The target was an N-acetyltransferase domain-containing protein from Hyphomicrobiales, and the sequence used may represent a single domain of it. The site comprised one face of a helix, the neighbouring strands and both ends of the chain. All structures and binding outcomes were calculated by a model, and none was measured.

The target sequence was: MISKRPAIETDKPFLVWLEEACMREYAVALWGSWSPHLNARNSIDDCQIIANDGHDVGCVTVEKHSDHLWLDELFIEPAFQRRGIGSKILWSVIADAEGLETPLRLSVLTTNPALDFYLRHGFRIHQETAERQYLVRQCDPAAIRVVTQL

The starting design, a 65-residue minibinder, was: MFELDPHLREVLSDFLENMAGMSEEEVEEYFDENLPGSDIFYFRDVNGKQKYLLKYDGDWYLILN

Predicted starting complex, target first:
Amino acid sequence: MISKRPAIETDKPFLVWLEEACMREYAVALWGSWSPHLNARNSIDDCQIIANDGHDVGCVTVEKHSDHLWLDELFIEPAFQRRGIGSKILWSVIADAEGLETPLRLSVLTTNPALDFYLRHGFRIHQETAERQYLVRQCDPAAIRVVTQL
Amino acid sequence: MFELDPHLREVLSDFLENMAGMSEEEVEEYFDENLPGSDIFYFRDVNGKQKYLLKYDGDWYLILN
Repeated sequence: MISKRPAIETDKPFLVWLEEACMREYAVALWGSWSPHLNARNSIDDCQIIANDGHDVGCVTVEKHSDHLWLDELFIEPAFQRRGIGSKILWSVIADAEGLETPLRLSVLTTNPALDFYLRHGFRIHQETAERQYLVRQCDPAAIRVVTQL
Repeated sequence: MFELDPHLREVLSDFLENMAGMSEEEVEEYFDENLPGSDIFYFRDVNGKQKYLLKYDGDWYLILN
């Protein structure tokens, strides 16, 4: 079973390792160096740990803004990639955006091959810079069928 | 409410009635038995509420209690 739980302070070493494992190659390709996003001053309040059968395998961070959700991080440990875990978590974030009737936005580094993953989930590029592609997914009520009391 | 296949409606109706008392393992077994080929997972939404997302026969379903 795939699940999410709120991150706590003792998760920080895992999160630091995970960010490097997932992003270092693409940052080095773009800037020639690696500078981790997480440090002692960064908040983890919006971060959730992703577990697969009780084993921590990733994280997801979503910021709620007044007019959209921002997907800040979606990292899956390399050994657990290509198992559909990322797609399941992304669909849970899409479901949150649909429930709030708000767009879902993110950016990817231009060196990061994850662009195709997001395009397959209904995102489109709405802005590009030399370093980043900014993506948006508008609400699509037909994409997720909501089931309540029957 | 979207039109549901009659079998899927029956399975989801029974699940909604019983889900509060089920462990994650019990939920997985329930869907393995009653909807072969489905994929169910548990998550917390941005407000901390627990929810289930089901993939079945090419469609995604968000199950709300």

Each mutant was built from the best design so far, termed the incumbent, and compared with it.

The first mutant had threonine in place of Tyr42, a first-strand residue that grazed target Ile2 and Ser3. It was predicted to tie with the incumbent and was not kept. Threonine made no stable contact, suggesting that the ring had contributed little.

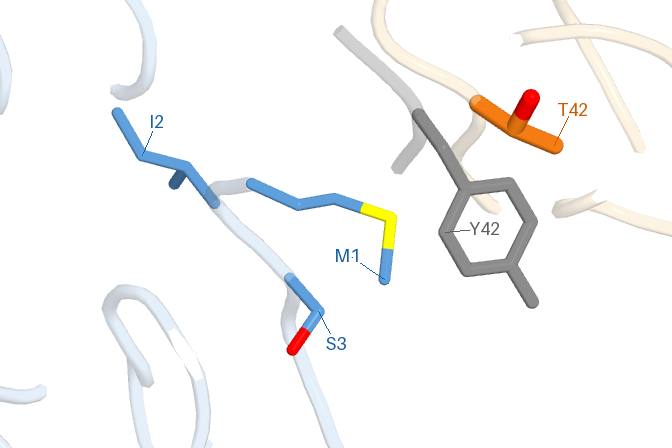
Threonine in place of Tyr42 near target Met1, Ile2 and Ser3, with the old side chain gray, the new one orange and target residues blue. The close-ups each come from a single predicted structure, whose polar contacts are dashed; the text follows the consensus of the predictions, so the two can differ.

Glutamine was next put in place of loop residue Val46, whose backbone hydrogen-bonded to target Asp96, and glycine in place of third-strand Tyr61, which lay against target Arg145 and Val147. The computed outcome was a large loss. No reliable pose emerged; glycine may have removed packing and loosened the strand, although glutamine could share responsibility.

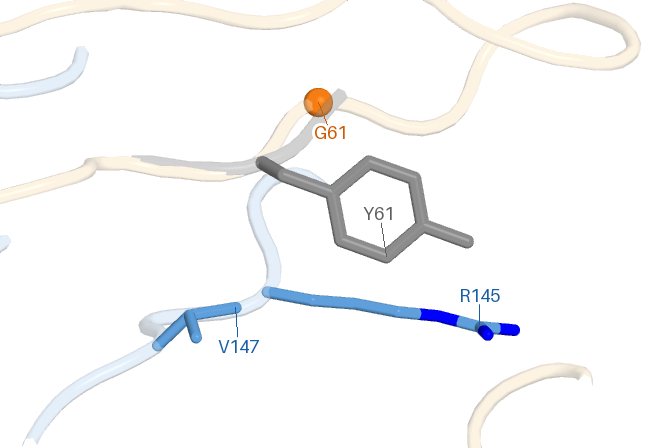
Glycine in place of Tyr61, overlaid on the earlier pose, with target Arg145 and Val147.

Alanine in place of Tyr61 was then paired with tyrosine in place of Arg9, a first-helix residue that skimmed target Leu150. This binder was expected to bind worse, and its placement was again uncertain. The shared loss of Tyr61 pointed to the ring's importance, though neither mutant isolated it.

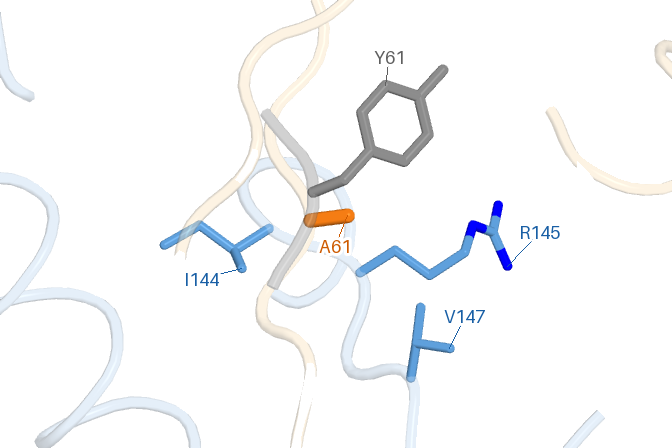
Alanine in place of Tyr61, with target Ile144, Arg145 and Val147.

Phenylalanine was tried in place of third-strand Asp59, which packed and formed a salt bridge with target Arg145. The prediction was improved binding, and the mutant became the incumbent. The ring rested on Arg145, which gained a hydrogen bond from binder Tyr61. Covering the arginine's long side chain was apparently worth more than an exposed charge pair.

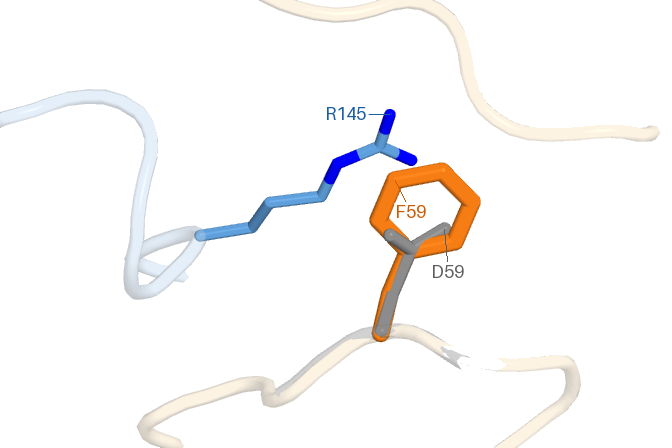
Phenylalanine in place of Asp59, beside target Arg145.

The next mutant had phenylalanine in place of second-strand Lys55, which lacked stable contacts, and isoleucine in place of Trp60, which lay on target Trp91. It engaged the target more strongly in the model, and both mutations were retained. Phe55 met target Lys88 and Trp91, while Ile60 touched Trp91 and Ile144 and preserved the backbone bond to Arg145. Together they probably filled this largely nonpolar patch better.

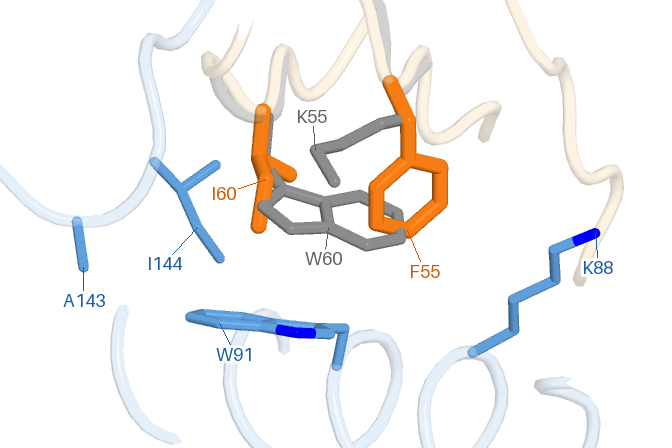
Isoleucine in place of Trp60 and phenylalanine in place of Lys55, with target Lys88, Trp91, Ala143 and Ile144.

Methionine in place of Phe59, on target Arg145, was combined with leucine in place of Ile63, which brushed target Val147. A tie was predicted, so the incumbent stood. Met59 still covered Arg145, and Leu63 and binder Phe2 settled on Val147, perhaps offsetting the loss of Tyr61's hydrogen bond.

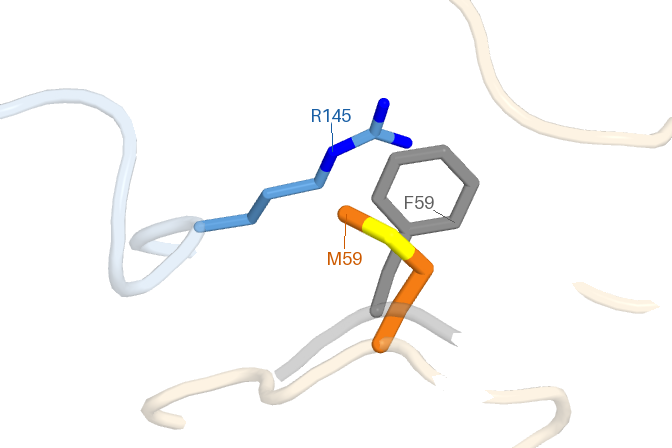
Methionine in place of Phe59, beside target Arg145.

Leucine was placed at second-helix Glu28, which rested on target Met1, and threonine at the marginally contacting Ile63. The modelled result was a loss. Their own contacts were unchanged, but binder Phe2 and Leu64 left target Val146, and Phe43 left target Lys4. Either mutation might have disturbed the surrounding packing.

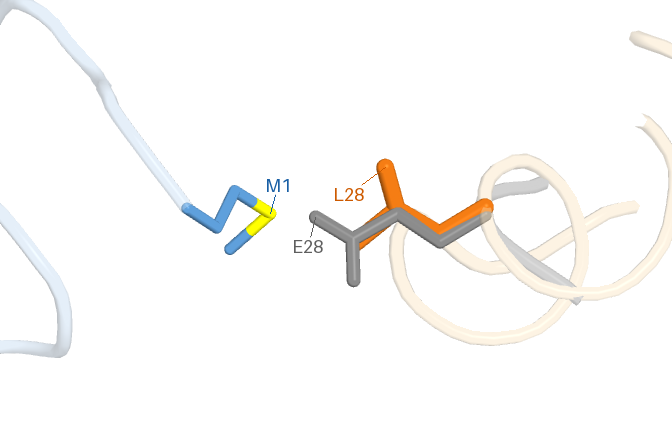
Leucine in place of Glu28, beside target Met1.

With aspartate in place of Glu24, another second-helix neighbour of target Met1, the binder was expected to bind about equally well, and the mutation was set aside. The shorter acid still reached Met1, so length seemed unimportant.

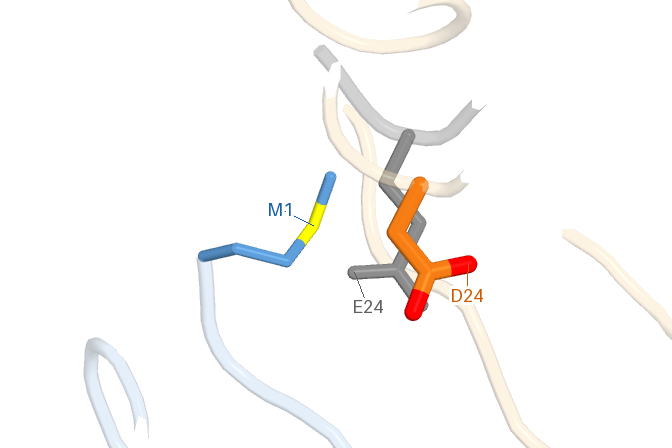
Aspartate in place of Glu24, beside target Met1.

Glutamine in place of Leu4, a loop residue on target Leu150, accompanied methionine in place of the peripheral Tyr42. Predicted binding was essentially unaffected, and neither was kept. The new residues made no lasting contact, and binder Phe2 and Ser13 also lost packing, suggesting that this edge of the interface was forgiving.

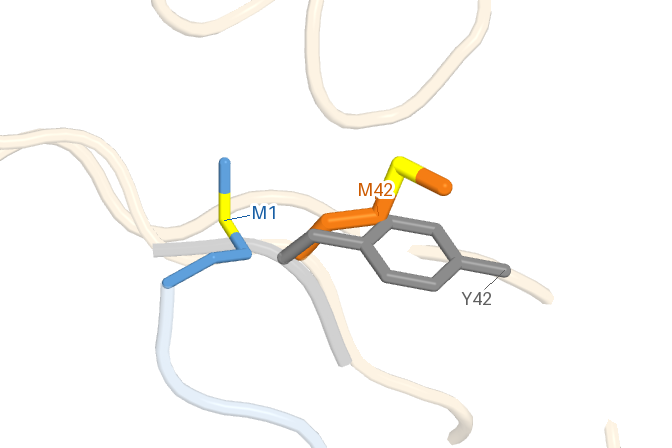
Methionine in place of Tyr42, near target Met1.

Isoleucine in place of Tyr42 was then tested with methionine in place of Ile60, which spanned target Trp91 and Ile144. The mutant engaged the target less strongly in the model. Ile42 made no stable contact, Met60 lost Ile144, and binder Phe2 and Leu53 lost some packing. A flexible, unbranched chain may have fitted position 60 less snugly.

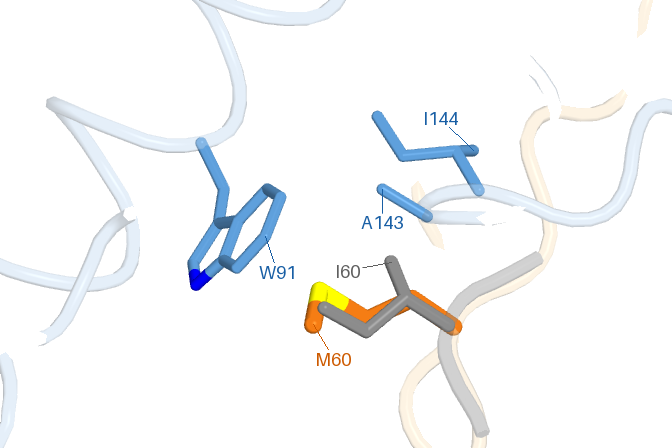
Methionine in place of Ile60, with target Trp91, Ala143 and Ile144.

Lysine was introduced in place of Phe59, on target Arg145, with glutamate in place of Ile63, beside target Val147. The pair was predicted to lose heavily against the incumbent. Lys59 brought a positive charge close to Arg145, Tyr61's hydrogen bond disappeared, and binder Leu4 left target Leu150. Repulsion was a plausible cause, though Glu63 also put a charge near nonpolar surface.

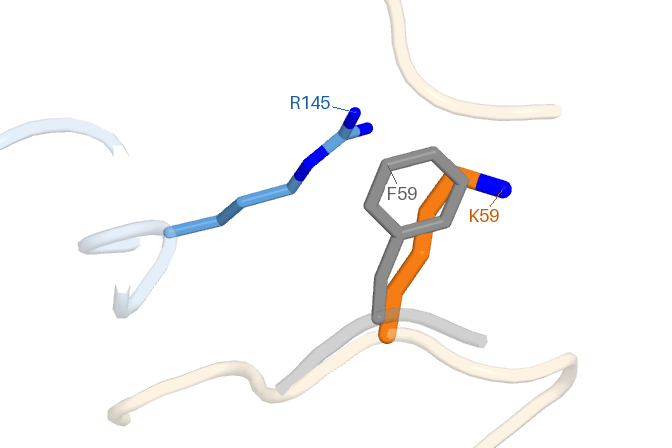
Lysine in place of Phe59, beside target Arg145.

Threonine in place of Tyr42, which still grazed target Ile2 and Ser3, was revisited in the binder now carrying Phe55, Phe59 and Ile60. The computed outcome was a gain, and it was carried forward. Thr42 only brushed Ile2; binder Glu25 reached target Met1, while Phe2 and Phe43 each shed some packing. These shifts did not explain the gain, which appeared to depend on the background.

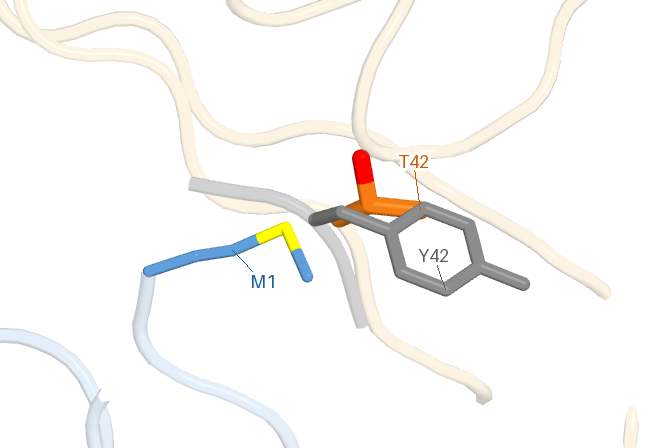
Threonine in place of Tyr42, near target Met1.

Aspartate in place of Glu24, against target Met1, was also retested. The binder was again expected to bind about as well, and the incumbent remained. Asp24 kept the contact, while binder Glu28 lost its own with Met1 at no evident cost.

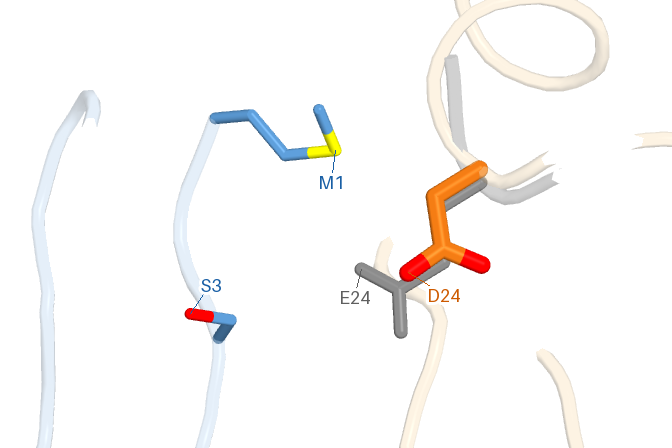
Aspartate in place of Glu24, with target Met1 and Ser3.

Glutamate was put in place of first-strand Asp45, which sat near the like charge of target Asp96. The prediction was poorer binding. Glu45 made no stable contact, but neighbouring Val46 stopped packing on Asp96, and binder Glu25 and Glu28 left target Met1. These losses may have outweighed any relief of repulsion and a new contact between binder Leu12 and target Leu150.

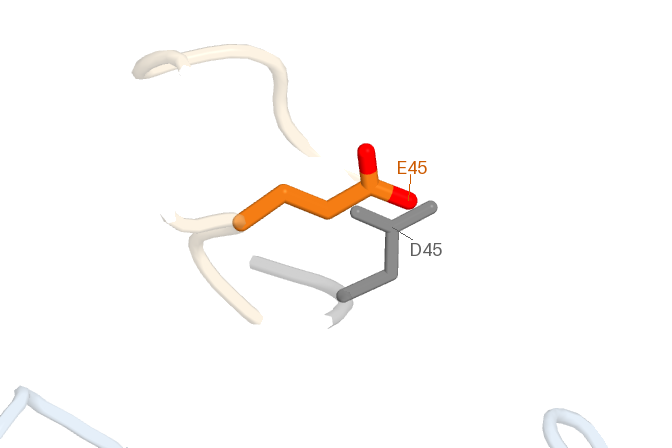
Glutamate in place of Asp45, with the earlier binder overlaid on the new pose and no target residue near enough to draw.

Glutamate in place of first-strand Asp39, salt-bridged to target Lys88, was combined with alanine in place of Ile60, on target Trp91 and Ile144. Modelled engagement was far weaker. The salt bridge and the backbone bond at position 60 survived, but alanine reached neither Trp91 nor Ile144, making the emptied space the likelier cause.

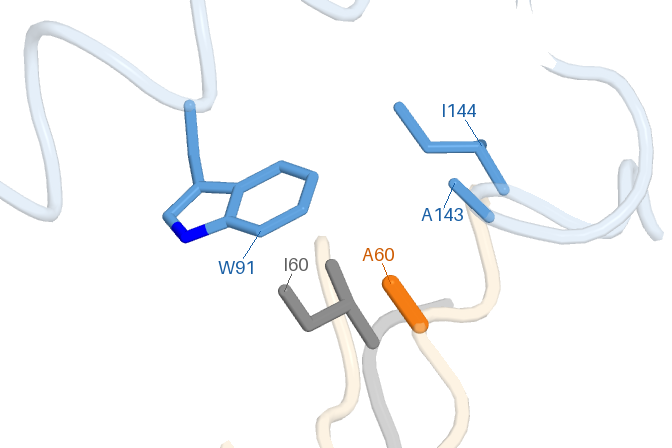
Alanine in place of Ile60, with target Trp91, Ala143 and Ile144.

Isoleucine was tried in place of third-strand Leu62, which touched target Ala95 and paired through its backbone with target Arg145 and Val147. It was predicted to lose to the incumbent. The pairing held, but the side chain exchanged Ala95 for target Ile144 and Val146. Branching closer to the backbone probably cost it the reach to the helix.

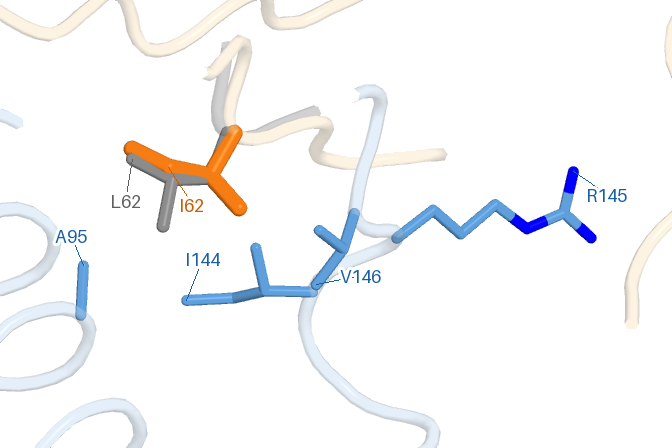
Isoleucine in place of Leu62, with target Ala95, Ile144, Arg145 and Val146.

Isoleucine in place of Val46, on target Asp96, was paired with tyrosine in place of Leu64, a loop residue lying on target Val146 and Thr148 and backbone-bonded to Val147. The computed result was a gain, and both were adopted. Ile46 held Asp96 and extended to target Lys64 and Leu69, while Tyr64 kept leucine's contacts. Binder Phe2 and Arg9 also gained packing on target Val147 and Leu150, respectively. Larger side chains plausibly buried more surface, although their contributions were not separated.

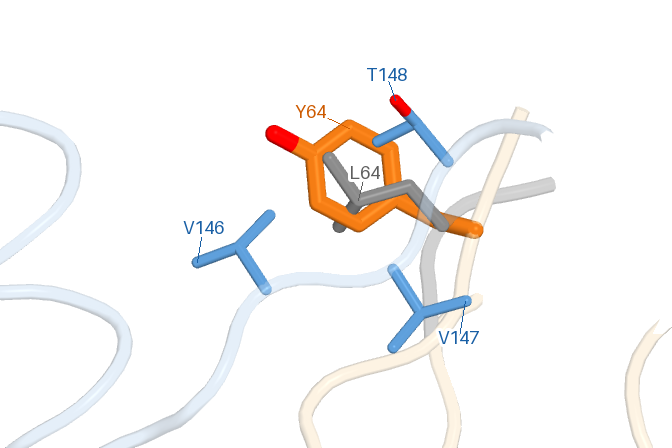
Tyrosine in place of Leu64, with target Val146, Val147 and Thr148.

This mutant was the best overall, carrying Thr42, Ile46, Phe55, Phe59, Ile60 and Tyr64. It was predicted to bind far better than the starting design, through a confidently modelled interface.

Its sequence was: MFELDPHLREVLSDFLENMAGMSEEEVEEYFDENLPGSDIFTFRDINGKQKYLLFYDGFIYLIYN

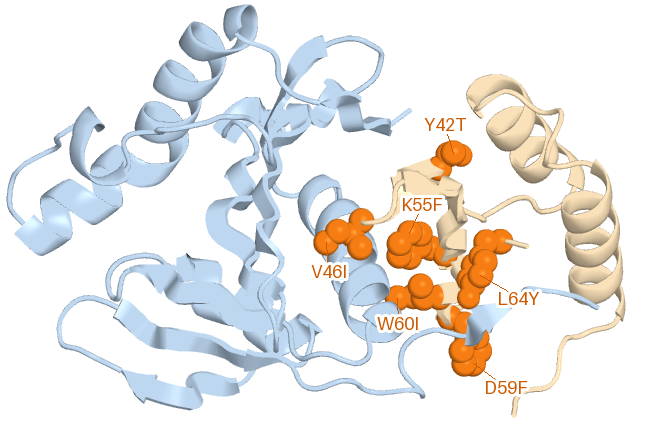
The final complex, with the target pale blue, the binder pale orange and the mutated side chains as orange spheres.

Overall, the predictions favored a binder strand paired through the backbone of positions 60, 62 and 64 with target Arg145 and Val147, and lined with hydrophobic side chains. Position 59 suited phenylalanine, or possibly methionine, over Arg145, and tyrosine was best retained at 61. Isoleucine at 60 and phenylalanine at 55 covered target Trp91, and leucine at 62 reached Ala95. Isoleucine at 46 and tyrosine at 64 were favored as a pair, as was threonine at 42 in the later background, while the binder's contacts with target Met1 and Leu150 seemed more tolerant. The predictions argued against small residues at 60 or 61, isoleucine at 62 and glutamate at 45 and, with less certainty because they were tested in pairs, against methionine at 60, a positive charge at 59 and polar residues at 63.